The target is a VapC family toxin from a Chloroflexota bacterium, part of a type II toxin-antitoxin system. The binding site is a largely helical surface, bordered by loops and short strands, that mixes charged and hydrophobic side chains.

Target sequence, possibly one domain of the protein: MTAYIDSSAILAIEFREDGYQGVLDRIGEHEDIVASNLVEAEIRAATAREQRTFNQPLHSNITWIYTNRPLTNEFDRVLRVGYLRGADLWHVAVALYASPDPSQISFITLDTRQRNVARELGFQT

Starting antibody Fv: VH: QVQLQESGPELVKPGASVKISCKASGYTYKYDDMSWVKQSNGKSLEWIGIINFLFLSANYNQKFKGKATLTVDQASSTAYMQLNSLTSEDSAVYYCVRIIWSSKQYFYWGQGTTLTVSS VL: DIVLTQSPSSIYASLGERVTLTCKASQDVDDWLNWFQQKPGKSPKTLIYRASNLMDGVPSRFSGGGSGQDYSLTISSLEFEDIGIYYCLQYSSVPWTFGGGTRLEIK

Folding the sequences together gives this model.
């Protein structure tokens, strides 16, 4: 089983913020963790804003998704279901880009609106 | 069937450093946490910090920042804790605690490493 | 830091007696609370995770309960092997914190 992990979930583990335990439980049920290459930018920005040291790249066992075309069709599919702002929209769209059958992918996020949209698209949440 | 083996007892002088190891056997899981706990006088328990095998990032109790350094060798499923600038107040039993996260959470304690700091 | 207050500090009970230990948190820990047992000279053994879930291999006479700030561990029928110190641990937020322990002894 594959899980797409969004930046909000990664930050919760990194900083041990509210909800971190649930994210770790979800990750523990999966063999493969995938994420957008946008995640590094988001994590580094958050780390810099908090004036913390970025100790290591997020590279270990995460499989990075690099898109090779515009995601216009994926954005349209997401927005027909519900509104998401920029980066949240991007993450759901990349998960659709990566999987022809979203029912085979868990979408791991701490954002309730993003989770609801992912569920309506057929992701496991 | 996760078993944790900590390195053996240490007798050291003040000012020295020590590195305690905690090796997991029977099962290698790359999404786990390894936490470290200090027990003083057979009673008082203090959380030192935690390191995640997936992200290789450590989170420390503020009290132990600068005292303890946590690292992991994923290939050997071994966690390490280095304690620096030892004083008699660092004499304690140190436990590693492996947390396997899933729908069932597993918290496994090592056997403990006794550290004695004496002049 | 979240303070965990365990009570009573000691229990002196008879074999077969029902025993209840409590752990009060200074704030809501949302069931992210463990109970563990430490027998004399031994390493700790986790009994209960996430407030009420029994670890594999732990006898069914142990149970956990409560929510929010107020948690309990119950031994339905005390046995000789249950002698030791019982601790609660919260992992809701860092730093993780422990209760002071409840010592359980047989009359």
């Amino acid at each position: 089983m594959t899980a797409y992990i969004d930046s909000s979930a990664i930050l919760a583990i990194e900083f041990r913020e509210d909800g971190y335990q649930g994210v770790l439980d979800r990750i523990g049920e999966h063999e493969d963790i995938v994420a957008s290459n946008l995640v590094e930018a988001e994590i580094r920005a958050a780390t810099a804003r908090e004036q913390r040291t970025f100790n290591q790249p997020l590279h270990s066992n995460i499989t990075w998704i690099y898109t090779n075309r515009p995601l216009t069709n994926e954005f349209d599919r997401v927005l027909r279901v519900g509104y998401l702002r920029g980066a949240d929209l991007w993450h759901v769209a990349v998960a659709l880009y990566a999987s022809p059958d979203p029912s085979q992918i868990s979408f791991i996020t701490l954002d309730t609106r993003q989770r609801n949209v992912a569920r309506e698209l057929g992701f496991q949440t | 069937q996760v078993q944790l083996q900590e390195s053996g007892p240490e007798l050291v002088k003040p000012g020295a450093s020590v590195k305690i190891s905690c090796k997991a056997s029977g099962y290698t899981y790359k999404y786990d946490d390894m936490s470290w706990v200090k027990q003083s006088n057979g009673k008082s328990l203090e959380w030192i910090g935690i390191i995640n095998f997936l992200f290789l990032s450590a989170n420390y109790n503020q009290k132990f920042k600068g005292k303890a350094t946590l690292t992991v060798d994923q290939a050997s499923s071994t966690a390490y804790m280095q304690l620096n600038s030892l004083t008699s107040e660092d004499s304690a039993v140190y436990y590693c605690v492996r947390i396997i996260w899933s729908s069932k959470q597993y918290f496994y304690w090592g056997q403990g490493t006794t550290l004695t700091v004496s002049s | 830091d979240i303070v965990l207050t365990q009570s009573p500090s000691s229990i002196y009970a008879s074999l077969g007696e029902r025993v209840t230990l409590t752990c009060k948190a200074s704030q809501d820990v949302d069931d992210w609370l463990n109970w563990f047992q430490q027998k004399p000279g031994k390493s700790p053994k986790t009994l209960i995770y996430r407030a009420s879930n029994l670890m594999d291999g732990v006898p069914s006479r142990f149970s956990g309960g409560g929510s929010g700030q107020d948690y309990s561990l119950t031994i339905s029928s005390l046995e000789f092997e249950d002698i030791g110190i019982y601790y609660c641990l919260q992992y809701s937020s860092v730093p993780w914190t422990f209760g002071g322990g409840t010592r359980l002894e047989i009359k």

Heavy- and light-chain residues carry the prefixes H: and L:, and target residues have none. Numbering runs sequentially along each chain. All structures and effects on binding are computed from a model of the interface, not measured.

## H:Ser103→Lys

In the third heavy-chain loop, H:Ser103 hydrogen-bonds to Glu29 through both backbone and side chain. What does H:Ser103→Lys do beside this acid?

Predicted affinity decreases sharply, and no reliable binding pose emerges. Lysine offers a complementary charge, but may be too long for a spot where serine bonds at close range.

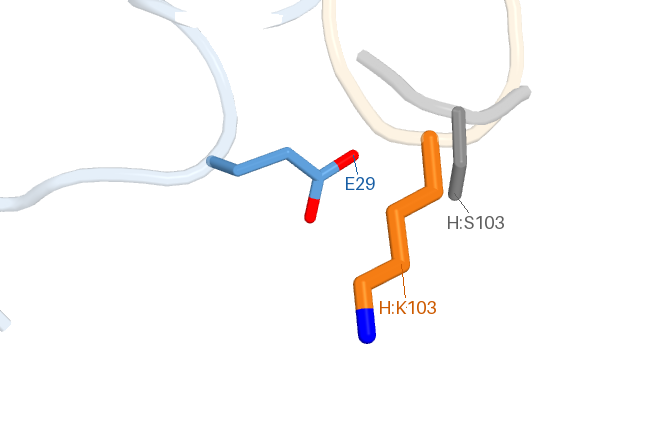
H:Ser103→Lys overlaid on the earlier pose near Glu29, with the old side chain gray, the new one orange and target residues blue. Only one of the repeated predictions is pictured each time, with dashes for its possible hydrogen bonds; the text goes by what most predictions agree on, which may be fewer bonds.

## L:Ser92→Tyr

L:Ser92, in the third light-chain loop, bonds to Gln21 through its backbone. How does the much bulkier L:Ser92→Tyr fare?

The mutant is predicted to bind more tightly and becomes the running best. The backbone bond survives, while neighboring L:Tyr91 stops packing against Gln21. These contacts do not explain the gain.

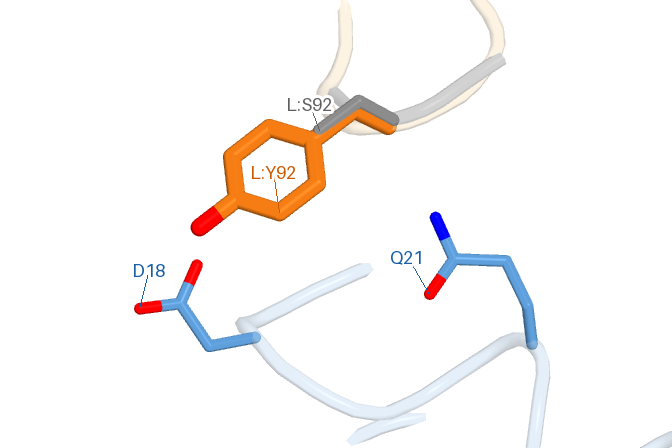
L:Ser92→Tyr with Asp18 and Gln21.

## H:Asn52→Thr + H:Ser57→Tyr

In the second heavy-chain loop, H:Asn52 grazes Arg16 and Leu24, and H:Ser57 hydrogen-bonds to Glu14. What follows from H:Asn52→Thr + H:Ser57→Tyr?

The pair ranks far worse, and the model cannot place it confidently. The ring may crowd Glu14, or the branched threonine may disturb the loop; their effects cannot be separated.

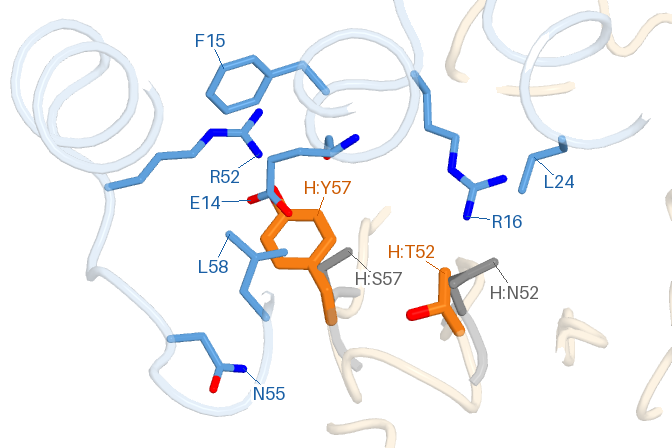
H:Asn52→Thr + H:Ser57→Tyr overlaid on the earlier pose, near Glu14, Arg16 and Leu24.

## L:Trp32→Tyr

L:Trp32, in the first light-chain loop, rests against Gln21. Does the smaller ring of L:Trp32→Tyr make a difference?

Predicted affinity is about the same, so tryptophan stays. Tyrosine also packs against Gln21, suggesting that one ring is enough for this contact.

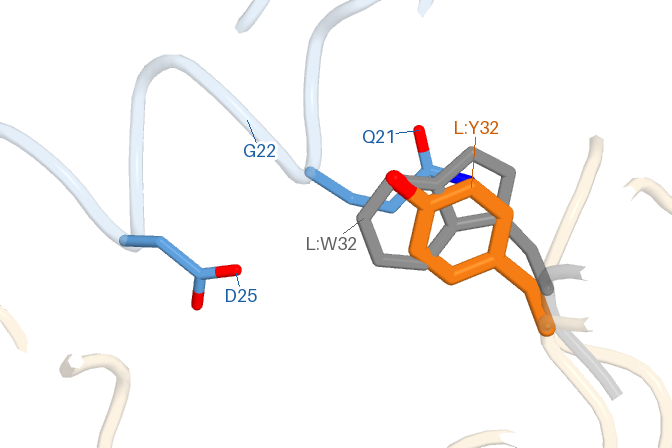
L:Trp32→Tyr with Gln21, Gly22 and Asp25.

## H:Ser102→Gly

The backbone of H:Ser102, in the third heavy-chain loop, hydrogen-bonds to Asp25. What happens when H:Ser102→Gly removes the side chain?

Predicted affinity increases, and glycine is carried forward. The Asp25 bond persists and H:Leu54 gains contact with Ile62. Meanwhile, H:Lys30 and H:Tyr31 lose bonds to the backbone of Glu31 and His30, respectively, and H:Trp101 leaves Tyr20. Glycine's flexibility may let the loop settle differently, but the contacts give no clear reason.

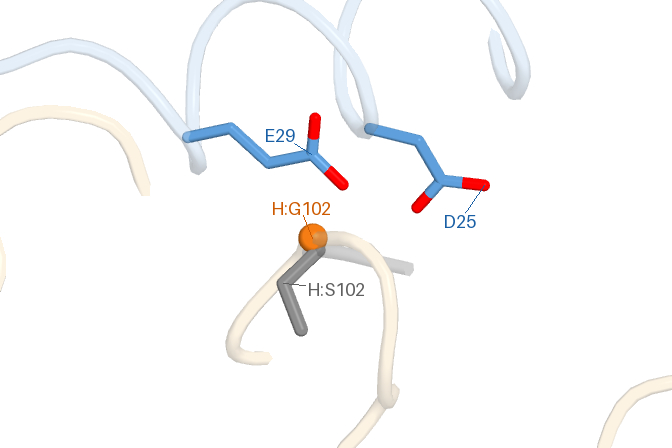
H:Ser102→Gly with Asp25 and Glu29.

## H:Leu54→His

H:Leu54, in the second heavy-chain loop, now lies against Asn61 and Ile62. How does H:Leu54→His suit these neighbors?

The predicted effect is strongly negative, with no dependable pose. A plausible reason is that histidine's polar ring is a poor partner for the hydrophobic Ile62.

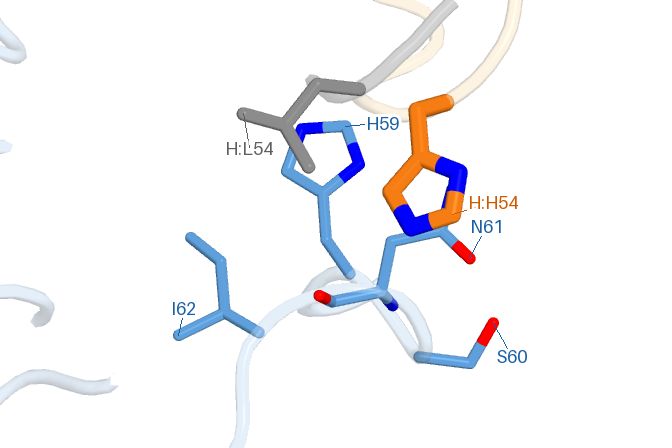
H:Leu54→His overlaid on the earlier pose, near Asn61 and Ile62.

## H:Ile50→Gly

At the base of the same loop, H:Ile50 packs against Arg16. Does H:Ile50→Gly matter?

This mutant is predicted to bind more weakly. Glycine makes no lasting target contact, and H:Asn59 loses its bond to the Glu14 backbone. Isoleucine probably supports the long arginine side chain, and removing it leaves a gap.

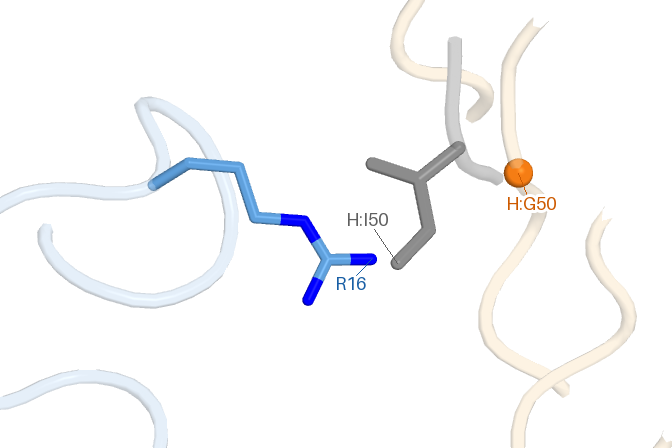
H:Ile50→Gly with Arg16.

## L:Val94→Ile

L:Val94 also touches Arg16, from the third light-chain loop. What does one more carbon, L:Val94→Ile, do?

The mutant ranks about level with the running best, and valine remains. Isoleucine keeps the Arg16 contact, while H:Leu54 loses touch with Ile62. Either branched side chain seems adequate.

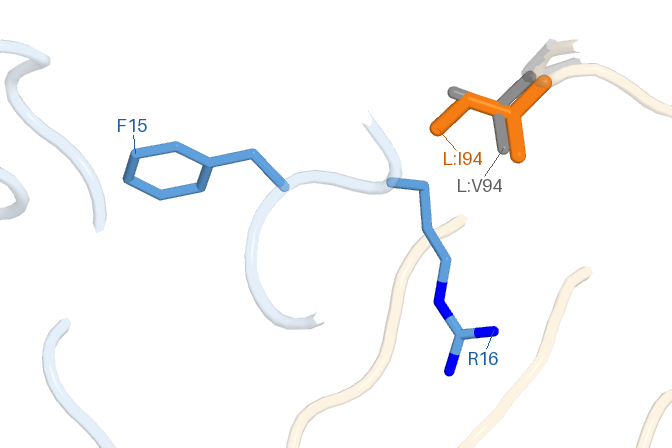
L:Val94→Ile with Phe15 and Arg16.

## H:Phe53→Asn

H:Phe53, in the second heavy-chain loop, only brushes Asn61. What comes of trading its ring for an amide with H:Phe53→Asn?

The predicted effect is neutral, and the mutation is not kept. Asparagine brushes Asn61 just as lightly, and H:Ser103 gains a bond to Glu29. Position 53 appears peripheral to the interface.

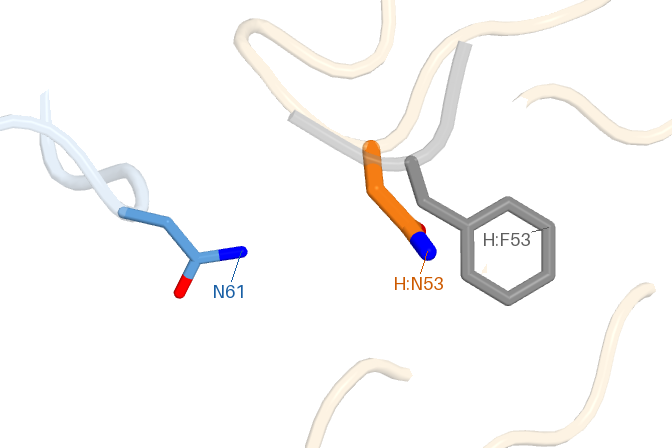
H:Phe53→Asn with Asn61.

## L:Tyr92→Arg

L:Tyr92 holds Gln21 through its backbone, with the acidic Asp18 nearby. How does L:Tyr92→Arg compare?

It scores below the running best, even though arginine keeps the backbone bond and forms a salt bridge with Asp18. Pairing charges means giving up favorable interactions with water, so the bridge may not make up for the lost ring.

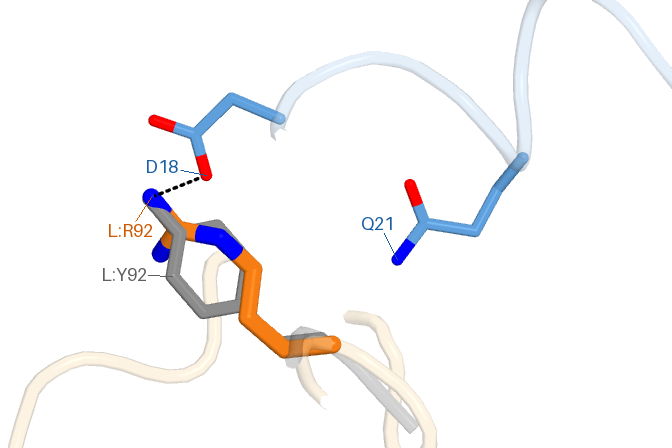
L:Tyr92→Arg with Asp18 and Gln21.

## H:Gly102→Pro

H:Gly102 bonds to Asp25 through its backbone. What does the rigid H:Gly102→Pro do there?

Predicted affinity decreases steeply, and no convincing pose is found. Proline has no backbone NH to donate and restricts the loop's shape, either of which could break the fit against Asp25.

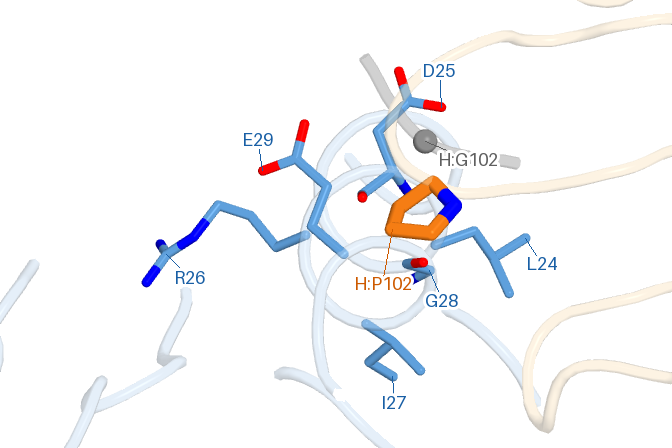
H:Gly102→Pro overlaid on the earlier pose, beside target residues Leu24 through Glu29.

## H:Ser57→Ala + L:Trp32→Tyr

H:Ser57 hydrogen-bonds to Glu14, and L:Trp32 rests on Gln21. Where does H:Ser57→Ala + L:Trp32→Tyr land?

The pair ranks worse. Tyrosine retains the Gln21 contact, while alanine touches Glu14 but has no hydroxyl to bond with it. Since tyrosine alone was neutral in an earlier background, alanine is the likelier cause, though it is not tested singly.

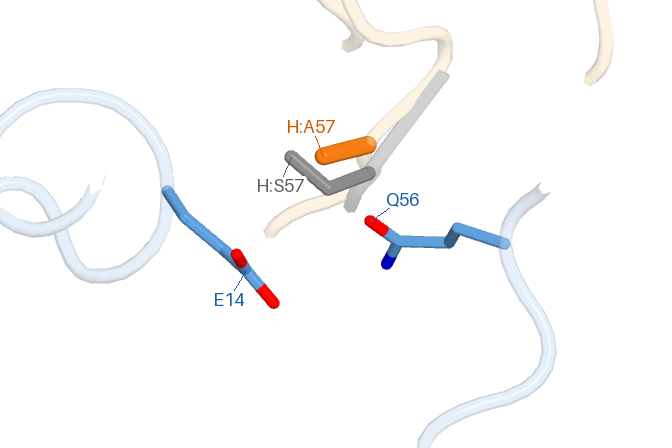
H:Ser57→Ala with Glu14 and Gln56.

## H:Leu54→Phe

H:Leu54 still sits against Asn61 and Ile62. What is the effect of H:Leu54→Phe?

The mutant scores above the running best and replaces it. Phenylalanine keeps both contacts, reaches Ile33 and adds a backbone bond to Asn61. H:Lys30 and H:Tyr31 recover their bonds to the target backbone, and H:Gln105 packs against Asp25. Lost are the contacts of H:Lys30 with Asn61 and H:Phe55 with Ile10, and the bond from H:Ser57 to Glu14.

A large nonpolar ring likely fills the space between the isoleucines better than leucine. Given the histidine result, a ring alone does not appear sufficient.

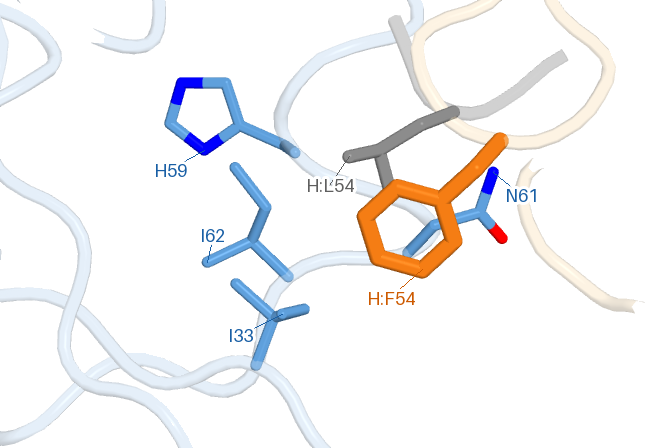
H:Leu54→Phe with Ile33, Asn61 and Ile62.

## H:Lys30→Tyr + L:Trp32→Val

H:Lys30, in the first heavy-chain loop, bonds to the backbone of Glu31, while L:Trp32 packs against Gln21. What does H:Lys30→Tyr + L:Trp32→Val bring?

The pair is predicted to bind much more weakly. Valine still touches Gln21, but the new tyrosine has no stable target contact. H:Tyr31 loses its bond to His30, and framework residue H:Gln74 its bond to Asn61. These losses hint at the lysine replacement, yet valine's smaller surface could also contribute.

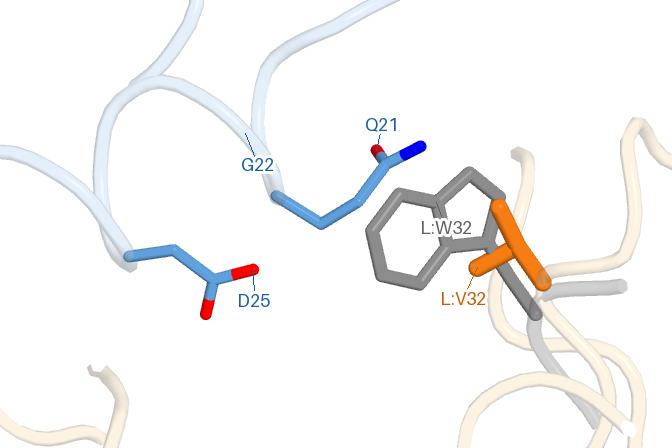
L:Trp32→Val with Gln21, Gly22 and Asp25.

## H:Gly102→Ser

With H:Phe54 in place, H:Gly102 still bonds to Asp25. What happens if H:Gly102→Ser restores the original residue?

Predicted affinity is essentially unchanged, and glycine stays. Serine lacks the backbone bond here and only skims Asp25, Gly28 and Glu29. Glycine's earlier advantage therefore seems to depend on the surrounding design.

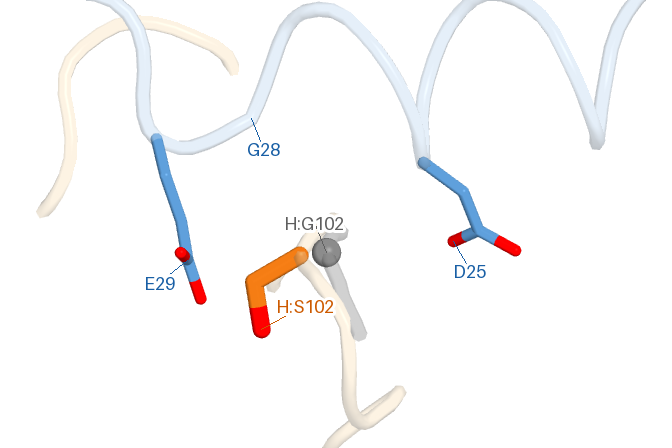
H:Gly102→Ser with Asp25, Gly28 and Glu29.

## H:Tyr29→Ser + L:Trp32→Tyr

H:Tyr29, in the first heavy-chain loop, touched Gly28 at the start but now has no persistent target contact. L:Trp32 remains against Gln21. How does H:Tyr29→Ser + L:Trp32→Tyr fare?

The predicted effect is positive, and both mutations are kept. Serine likewise stays clear of the target, and L:Tyr32 keeps the Gln21 contact. L:Tyr91 packs against Gln21 again, while H:Gln74 loses its bond to Asn61. The light-chain rings may fit better around Gln21, but tyrosine alone was neutral earlier, and neither mutation can take the credit by itself.

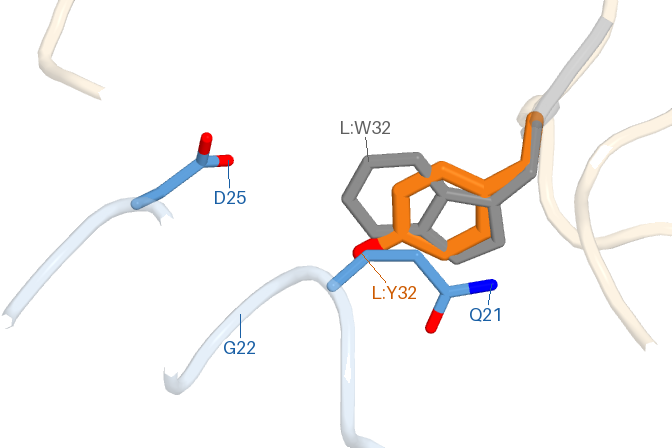
L:Trp32→Tyr with Gln21, Gly22 and Asp25.

## The final design

The overall best carries H:Tyr29→Ser + H:Leu54→Phe + H:Ser102→Gly + L:Trp32→Tyr + L:Ser92→Tyr. It ranks far better than the starting antibody, and its interface is predicted with confidence.

Final sequence: VH: QVQLQESGPELVKPGASVKISCKASGYTSKYDDMSWVKQSNGKSLEWIGIINFFFLSANYNQKFKGKATLTVDQASSTAYMQLNSLTSEDSAVYYCVRIIWGSKQYFYWGQGTTLTVSS VL: DIVLTQSPSSIYASLGERVTLTCKASQDVDDYLNWFQQKPGKSPKTLIYRASNLMDGVPSRFSGGGSGQDYSLTISSLEFEDIGIYYCLQYYSVPWTFGGGTRLEIK

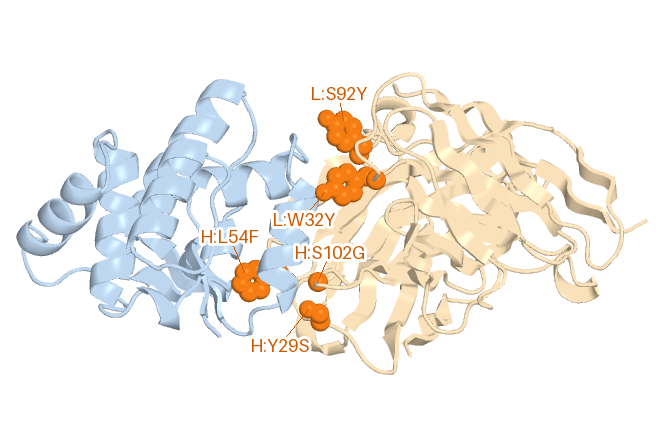
The whole final complex, with the target pale blue, the binder pale orange and side chains that differ from the start as orange spheres.

What does this target want from a binder? The predictions favor large nonpolar side chains on its hydrophobic patch: H:Phe54 against Ile33 and Ile62, and H:Phe55 against Ile10, Ile13, Ile27 and Leu58. Beside them, H:Tyr31 covers Ile27 and Ile33 and, with H:Lys30, bonds to the target backbone around Glu31. Arg16 is met by an acid, H:Asp33, and by branched hydrophobic residues at H:50 and L:94.

Along the helix bearing Gln21 and Asp25, the predictions favor aromatic packing and hydrogen bonds. H:Trp101, L:Tyr32 and L:Tyr91 surround Gln21, L:Trp96 bonds to Tyr20, and H:Gly102 and H:Gln105 hold Asp25. Tyrosine is the preferred residue tried at L:92, while glycine or serine suits H:102. Several of these residues, including H:Tyr31, H:Asp33, H:Phe55 and H:Trp101, are never mutated, so their importance is inferred from contacts alone.

The predictions argue against proline at H:102, histidine at H:54 and glycine at H:50. Replacing H:Lys30 or H:Ser57 looks risky, though the evidence comes only from paired mutations. Nor is a nearby acid reason enough to add a positive charge, since both lysine at H:103 and arginine at L:92 lower predicted affinity.